User: The target is an F-box associated domain-containing protein from Caenorhabditis remanei.

Target sequence: MEIDCKSVVLRKNLIWDMKWNVFLQKWIAMETNQNLEYLELDHRELNVFRHRVLYGIPHEVVDEGVKRVLKIRSDATQEIRGGIDIKRIDGKTATFFEYRTTRIQFLAMSVH

Starting minibinder: DNELIAKELKKLVKKYLKKGESVDVYAAGKNSHLFIFRKNGKVISEIHFEILPDDTIDLEAENFGISIKMLSELTKKLIKIHKKIRKEEKKQ

A model of the two together, with the target as the first chain:
Amino acid sequence: MEIDCKSVVLRKNLIWDMKWNVFLQKWIAMETNQNLEYLELDHRELNVFRHRVLYGIPHEVVDEGVKRVLKIRSDATQEIRGGIDIKRIDGKTATFFEYRTTRIQFLAMSVH
Amino acid sequence: DNELIAKELKKLVKKYLKKGESVDVYAAGKNSHLFIFRKNGKVISEIHFEILPDDTIDLEAENFGISIKMLSELTKKLIKIHKKIRKEEKKQ
Repeated sequence: MEIDCKSVVLRKNLIWDMKWNVFLQKWIAMETNQNLEYLELDHRELNVFRHRVLYGIPHEVVDEGVKRVLKIRSDATQEIRGGIDIKRIDGKTATFFEYRTTRIQFLAMSVH
Repeated sequence: DNELIAKELKKLVKKYLKKGESVDVYAAGKNSHLFIFRKNGKVISEIHFEILPDDTIDLEAENFGISIKMLSELTKKLIKIHKKIRKEEKKQ
């Protein structure tokens, strides 16, 4: 899956968990989507995402007491607690976190 | 200009439309493209592309049952179009 965007927001999508797993493996290896900085997914729970999508992918569960300010879109930032980190082979980190607006909750990924 | 760009984008997208589906392409200035997909008059999907000054793309899509192949082709086409536009603007 190669869309080659800086920011990707997908709502009500039909993409299977295994396709997201392959997507992330290729991103970690810098094979595809190297310009990606932000992603929103129609997954709703971080723990479900961890078990279904991050299967076989090295990751770090960050303690909920750790606060970080991450980019959510090219012109905005968000303070988040904890999250799950994966690392690309060039040393960049992608952090997955639950993001909530007044109306919806979804999973976001921010590259830093 | 915008009318020609919209015509080219519609041509690309038409290959992916199913029976009874249509698309409208809107532009807000030179860098924003909105695709509204309808089936029998009812909106079924929306795609928004924003081309940034560094020639990267922000993509937002709702009701994403549309082909990933189409999104990939649209992204490539938009990058190519906007690089050509910027080249022409520098000549002026």

Expert: All structures and binding effects here come from computation, not measurement.

User: On the binder's fourth strand, I57 touches target C5 and pairs backbones with K6 and S7, while D58 touches S7. Is I57L/D58T worth pursuing for binding?

Expert: No, it is predicted to bind worse, so the starting design remains the current lead. No reliable bound arrangement emerges, leaving the cause unclear.

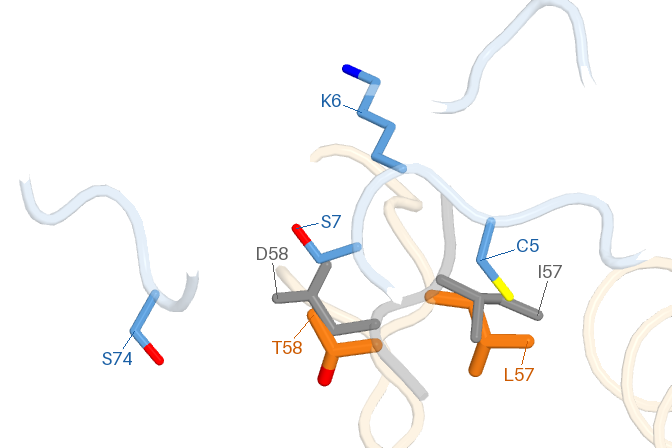
I57L/D58T near target C5, K6 and S7, with old side chains gray, new ones orange and target residues blue. In every panel, a dashed line is a polar contact in that particular model; only those that persist from model to model count as bonds in the text.

User: Binder loop residue N63 makes a backbone hydrogen bond with target R11, and I68, in the second helix, touches target M1 and I15. Does N63G/I68L bind better?

Expert: Yes, the prediction is better, and this becomes the current lead. Both positions keep their contacts, while binder L71 now reaches target I3 and binder I79 reaches D4. A more flexible loop or a reshaped hydrophobic side chain may help the helix settle, but neither mutation can be credited alone.

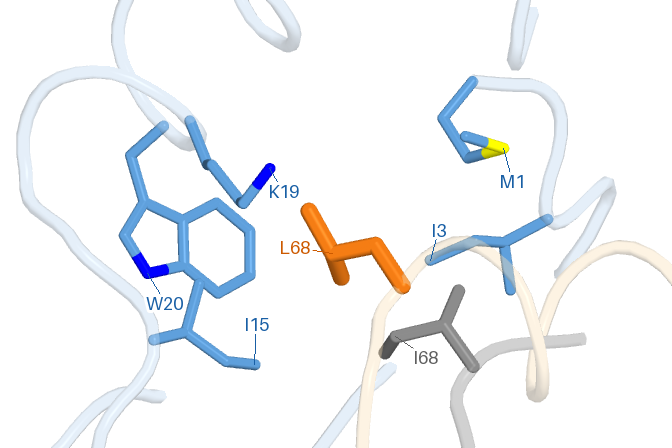
I68L among target M1, I3, I15, K19 and W20.

User: The binder's strand residue L59 touches target C5 and V8 and pairs backbones with S7 and V9. Its loop residue F64 touches target L14. Would L59Y/F64W lose grip?

Expert: Yes, its predicted grip loosens greatly. The variant has no dependable placement on the target. Both side chains grow, so crowding is plausible, though no contacts are available to confirm it.

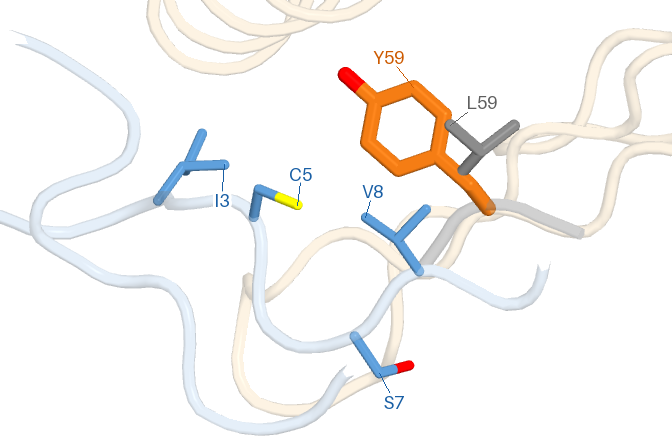
L59Y beside target I3, C5, S7 and V8.

User: Binder L59 lies against target C5 and V8, and the helix residue K76 against target E2. Does L59W/K76T improve recognition?

Expert: No, predicted recognition is far worse. Again the complex cannot be modelled with confidence. Tryptophan may be too bulky for leucine's place, and threonine both removes a positive charge near target E2 and suits helices poorly.

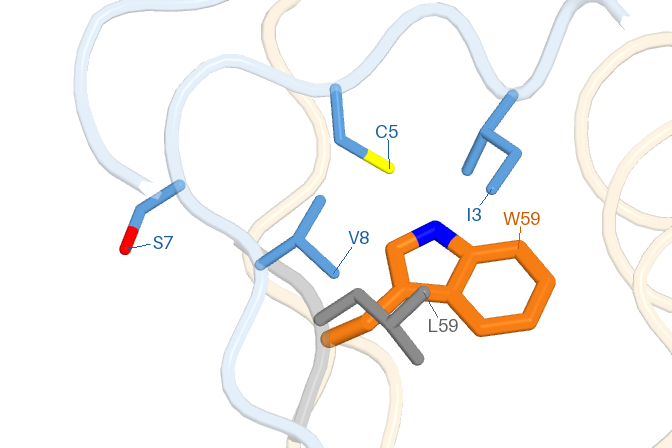
L59W near target I3, C5, S7 and V8, with the variant laid onto the earlier design's pose.

User: On the binder's strand, E62 touches target R11 and forms a salt bridge with K12. On its helix, L71 touches target I3. Does E62D/L71P make the association less stable?

Expert: Yes, it is predicted to be much less stable. No trustworthy complex emerges. Proline lacks the backbone hydrogen that a helix needs and may distort it, while aspartate keeps the charge but has less reach.

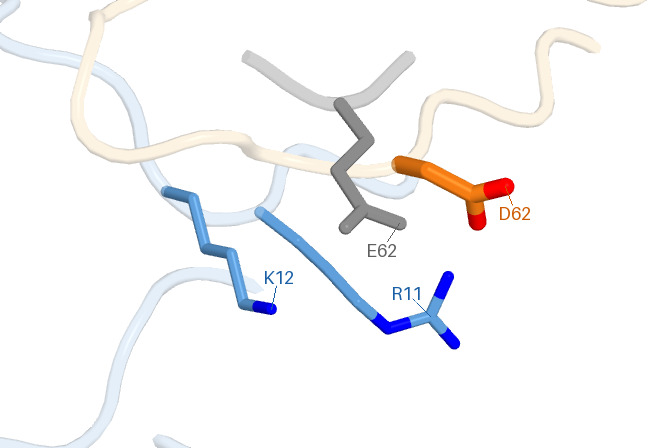
E62D by target R11 and K12, with the variant superimposed on the earlier design's pose.

User: Binder I57 touches target C5 and bonds to the K6 backbone, and binder D58 touches S7. Is I57M/D58N worth pursuing?

Expert: Yes, it is predicted to bind better and becomes the current lead. M57 and N58 keep the same partners, so the contacts do not explain the gain. Flexible methionine may fit target C5 more comfortably, or a neutral amide may suit S7, but these are guesses.

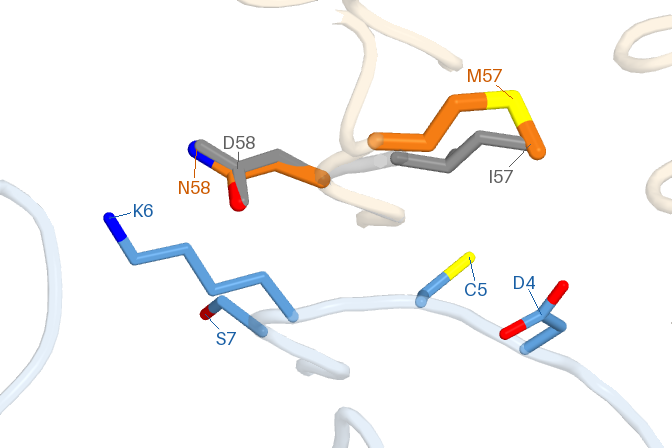
I57M/D58N alongside target D4, C5, K6 and S7.

User: The binder's strand residue T56 only grazes target K6, while L59 rests against C5 and V8. Does T56L/L59Q bind better?

Expert: No, the prediction is far worse. L56 reaches target K6 and N35, but Q59 loses V8 despite keeping its backbone bonds. The binder's helix gains a contact with target C5, yet K69 and S72 lose M1, and T75 loses its hydrogen bond to I3. Polar glutamine probably suits this hydrophobic site poorly.

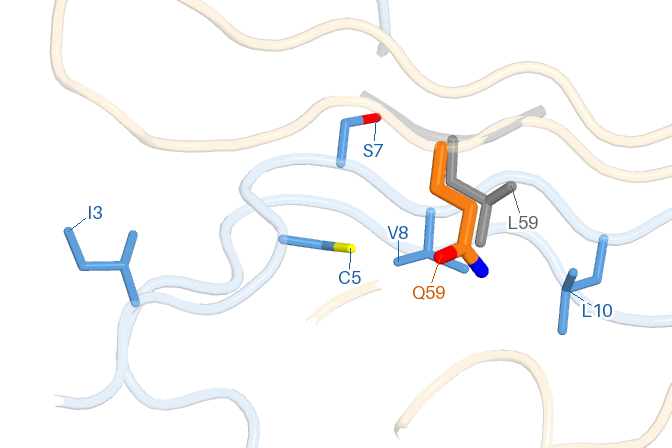
L59Q among target I3, C5, S7, V8 and L10.

User: Binder G65, in the loop, has no steady target contact, and I79, on the helix, touches target D4. Would G65I/I79K lose grip?

Expert: No, its grip is predicted to tighten, making it the current lead. K79 still touches target D4 and adds a salt bridge, and binder G63 gains a backbone bond with target K12. Matching the acidic residue with a positive charge is a likely benefit. I65 has no lasting target contact either, but could help by shaping the loop.

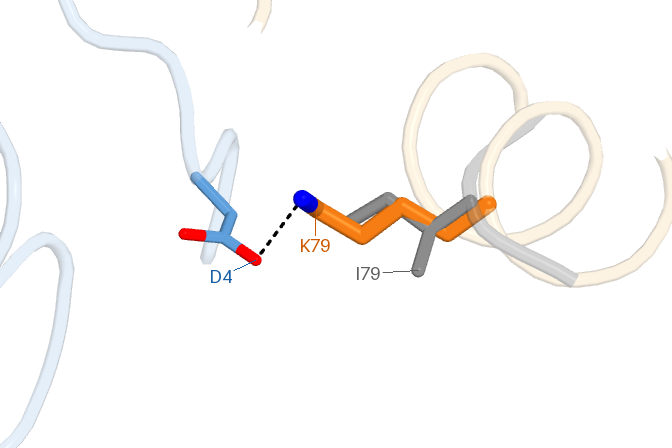
I79K next to target D4.

User: Binder E62 now forms salt bridges with target R11 and K12, and binder K79 with D4. Does E62A/K79I improve recognition?

Expert: No, predicted recognition worsens. A62 and I79 still touch target R11 and D4 respectively, but their salt bridges vanish, as does the bond from binder G63 to target K12. Binder E60 picks up a bridge to R11, and binder L68 reaches K19, apparently without compensating. The charge pairs seem useful, though their separate shares are unknown.

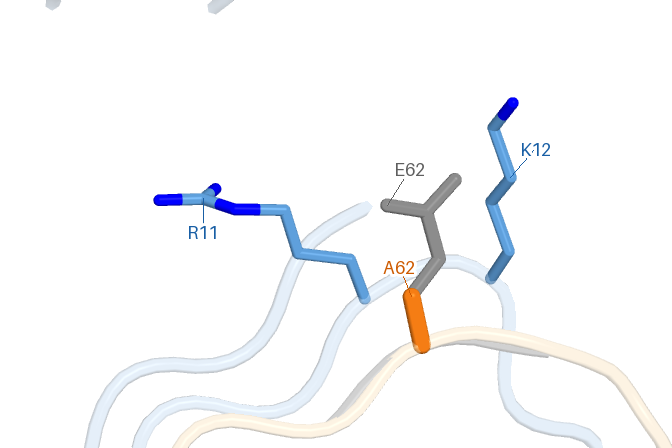
E62A facing target R11 and K12.

User: Binder L59 touches target C5 and V8, while its neighbour E60 touches V9 and forms a salt bridge with R73. Does L59F/E60K destabilize the association?

Expert: Yes, the modelled association is far less stable. F59 additionally reaches target L10, but K60 puts a positive charge near target R11 and R73. The binder also loses its E62 bridge to R11, its G63 bond to K12 and its F64 contact with L14. Repulsion is a likely cause, and the larger ring may contribute.

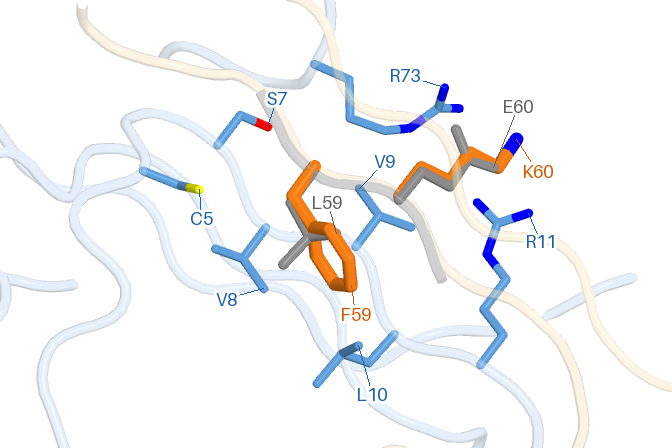
L59F/E60K with target C5, V8, V9, L10, R11 and R73.

User: L52, on the binder's third strand, just brushes target K6, and binder K79 pairs with target D4. Is L52W/K79R worth pursuing?

Expert: No, weaker binding is predicted. W52 has no steady target contact, while R79 keeps the salt bridge and adds a hydrogen bond to the D4 backbone. Binder T56 and L68 gain contacts with target K6 and K19, but binder E62 loses its bridge to R11. These mixed changes do not clearly explain the decline.

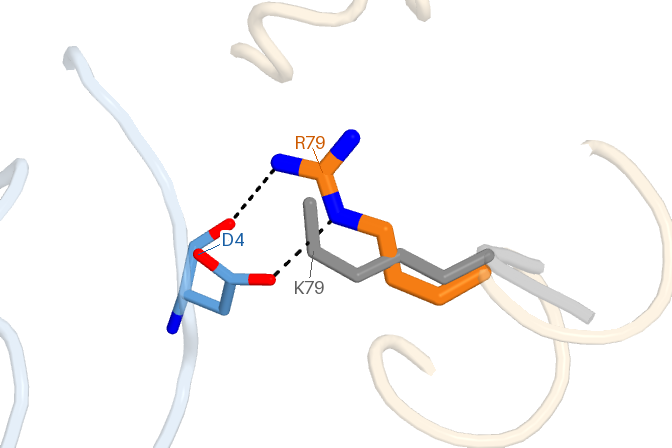
K79R beside target D4.

User: Binder A61 pairs backbones with target V9 and R11, and binder G63 with R11 and K12. Does A61L/G63R bind better?

Expert: No, it is expected to bind much worse. L61 keeps its backbone bonds and touches target L10, but R63 trades the backbone bond with K12 for contact between like charges. Binder E62 loses its R11 bridge, and binder L68 and L71 lose target W20 and I3. Repulsion and added bulk may both unsettle the fit.

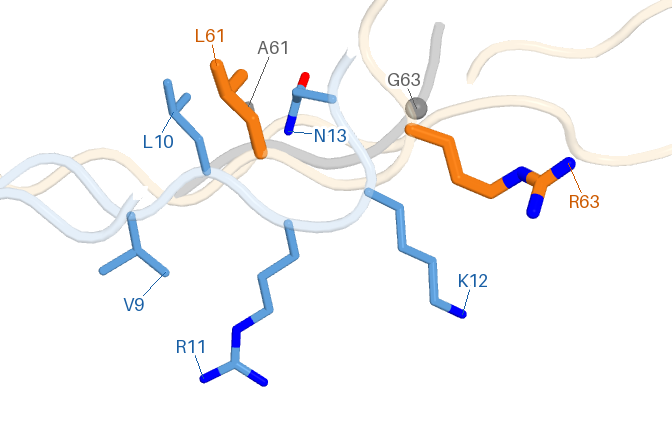
A61L/G63R along target V9, L10, R11, K12 and N13.

User: The binder's F64 touches target L14, and its helix residue K69 touches M1. Would F64Y/K69N lose grip?

Expert: No, its predicted grip stays about the same, and the current lead stands. Y64 and N69 keep those contacts, suggesting some tolerance at both positions. Binder E62 loses its bridge to target R11 and G63 its bond to K12, so neither interaction appears indispensable.

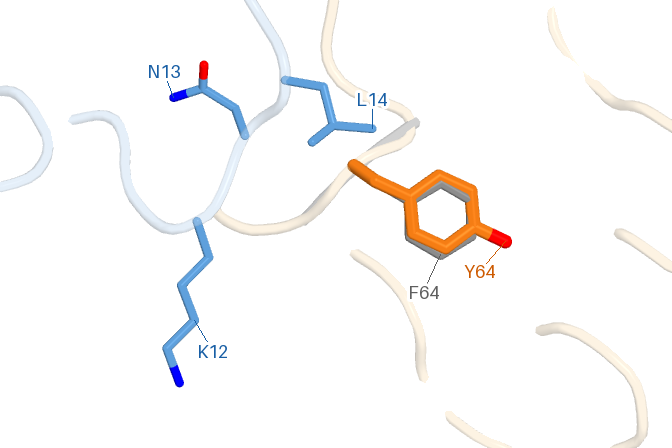
F64Y near target K12, N13 and L14.

User: Binder E60 touches target V9 and pairs with R73, while binder A61 bonds to the V9 and R11 backbones. Does E60L/A61D improve recognition?

Expert: No, recognition is predicted to worsen sharply. The binder shifts: L60 lies against target R11 and K12, without the R73 bridge, and D61 keeps only the R11 bond. Binder D55 takes up target C5 and K6, while M57, N58 and L59 lose contacts. Removing a matched charge and adding one toward a hydrophobic surface probably disturbs the strand alignment.

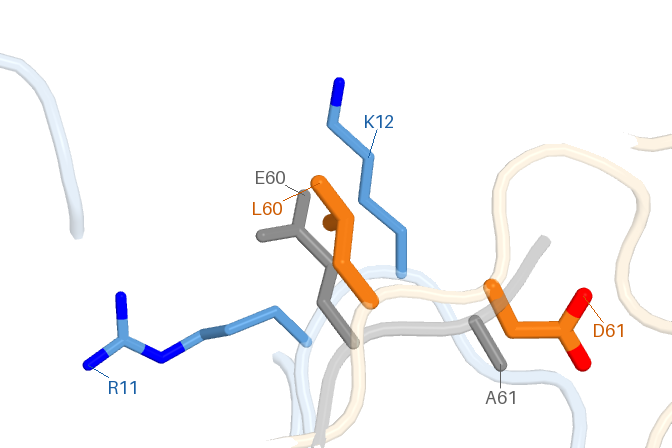
E60L/A61D by target R11 and K12, with the old binder laid onto the new pose.

User: On the binder's helix, S72 touches target M1 and hydrogen-bonds to the E2 backbone. T75 touches target I3 and bonds to its backbone. Does S72K/T75S make the association less stable?

Expert: Yes, far less stable in the prediction. K72 touches target M1 and E2 but loses the hydrogen bond, while S75 keeps its bond but loses the packing against I3. Binder F64 replaces G63 in bonding to target K12, and binder E62 loses its R11 bridge. Serine's short hydroxyl side chain and threonine's extra methyl probably suit this close approach.

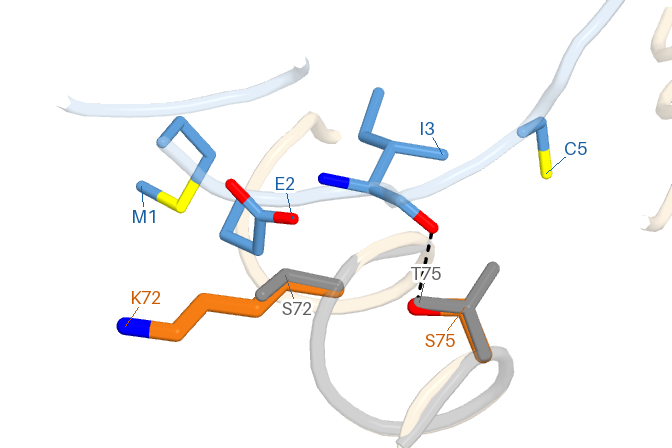
S72K/T75S against target M1, E2, I3 and C5.

User: Binder I66, in the loop, lightly touches target I15, and binder L68 meets M1, I15 and W20. Is I66D/L68Q worth pursuing?

Expert: No, predicted binding is far worse. D66 touches target L14, and Q68 keeps M1 and I15 but exchanges W20 for K19. Binder S72 loses target M1, and the E62–R11 and G63–K12 links to the target go too. Polar groups likely pay a desolvation cost against this hydrophobic patch.

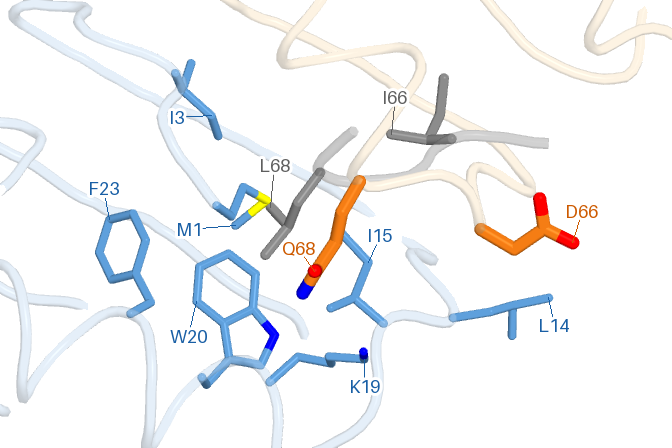
I66D/L68Q among target M1, L14, I15, K19, W20 and F23.

User: Binder L52 makes glancing contact with target K6, and binder L71 lies against I3 and L10. Does L52Y/L71K bind better?

Expert: No, it is predicted to bind far worse. No convincing bound structure appears. Burying lysine's charge between hydrophobic residues is a plausible cause, although tyrosine's effect cannot be separated out.

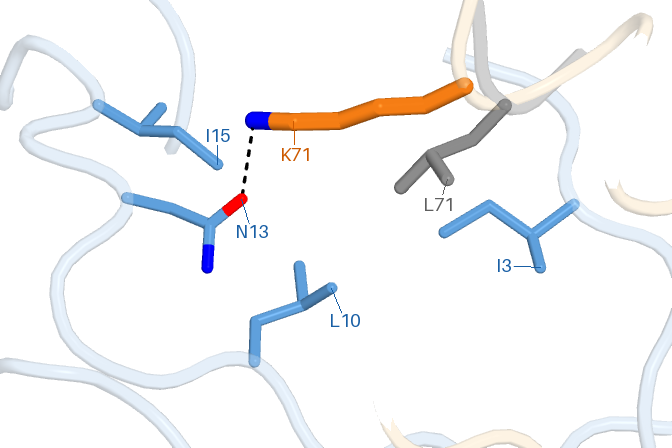
L71K near target I3, L10, N13 and I15.

User: Which design is best overall, and what does this target want?

Expert: The best carries I57M/D58N/N63G/G65I/I68L/I79K. It is predicted to bind far better than the start, with a confidently modelled interface.

Its sequence: DNELIAKELKKLVKKYLKKGESVDVYAAGKNSHLFIFRKNGKVISEIHFEILPDDTMNLEAEGFIISLKMLSELTKKLKKIHKKIRKEEKKQ

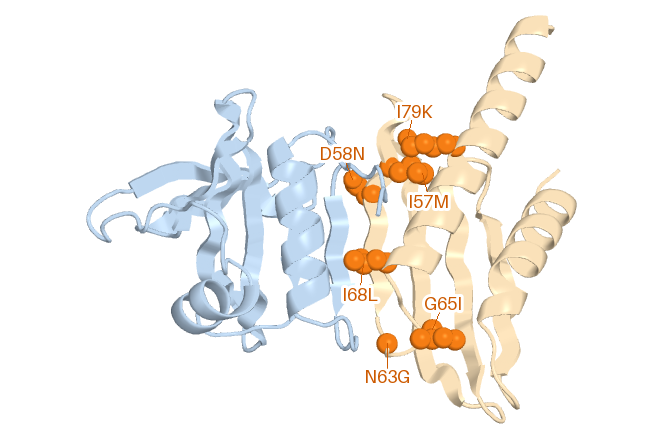
The whole final complex, with the target pale blue, the binder pale orange and side chains that differ from the start as orange spheres.

The predictions favor binder residues 57 to 63 pairing backbones with target K6 to K12, with a helix covering the target's N-terminal residues. Along that stretch, they favor methionine and asparagine at 57 and 58, leucine at 59 against target C5 and V8, and small residues at 61 and 63. Glutamates at 60 and 62 complement target R73, R11 and K12, and an aromatic ring at 64 covers L14.

On the helix, they favor leucines at 68 and 71 for target M1, I3, L10, I15 and W20, serine at 72 and threonine at 75 for backbone hydrogen bonds, and lysine at 79 for target D4.

They disfavor aromatic or polar replacements at 59, positive charge at 60 or 63, polar residues at 68 or 71, and proline within the helix. Because mutations come in pairs, each single-position preference remains an inference.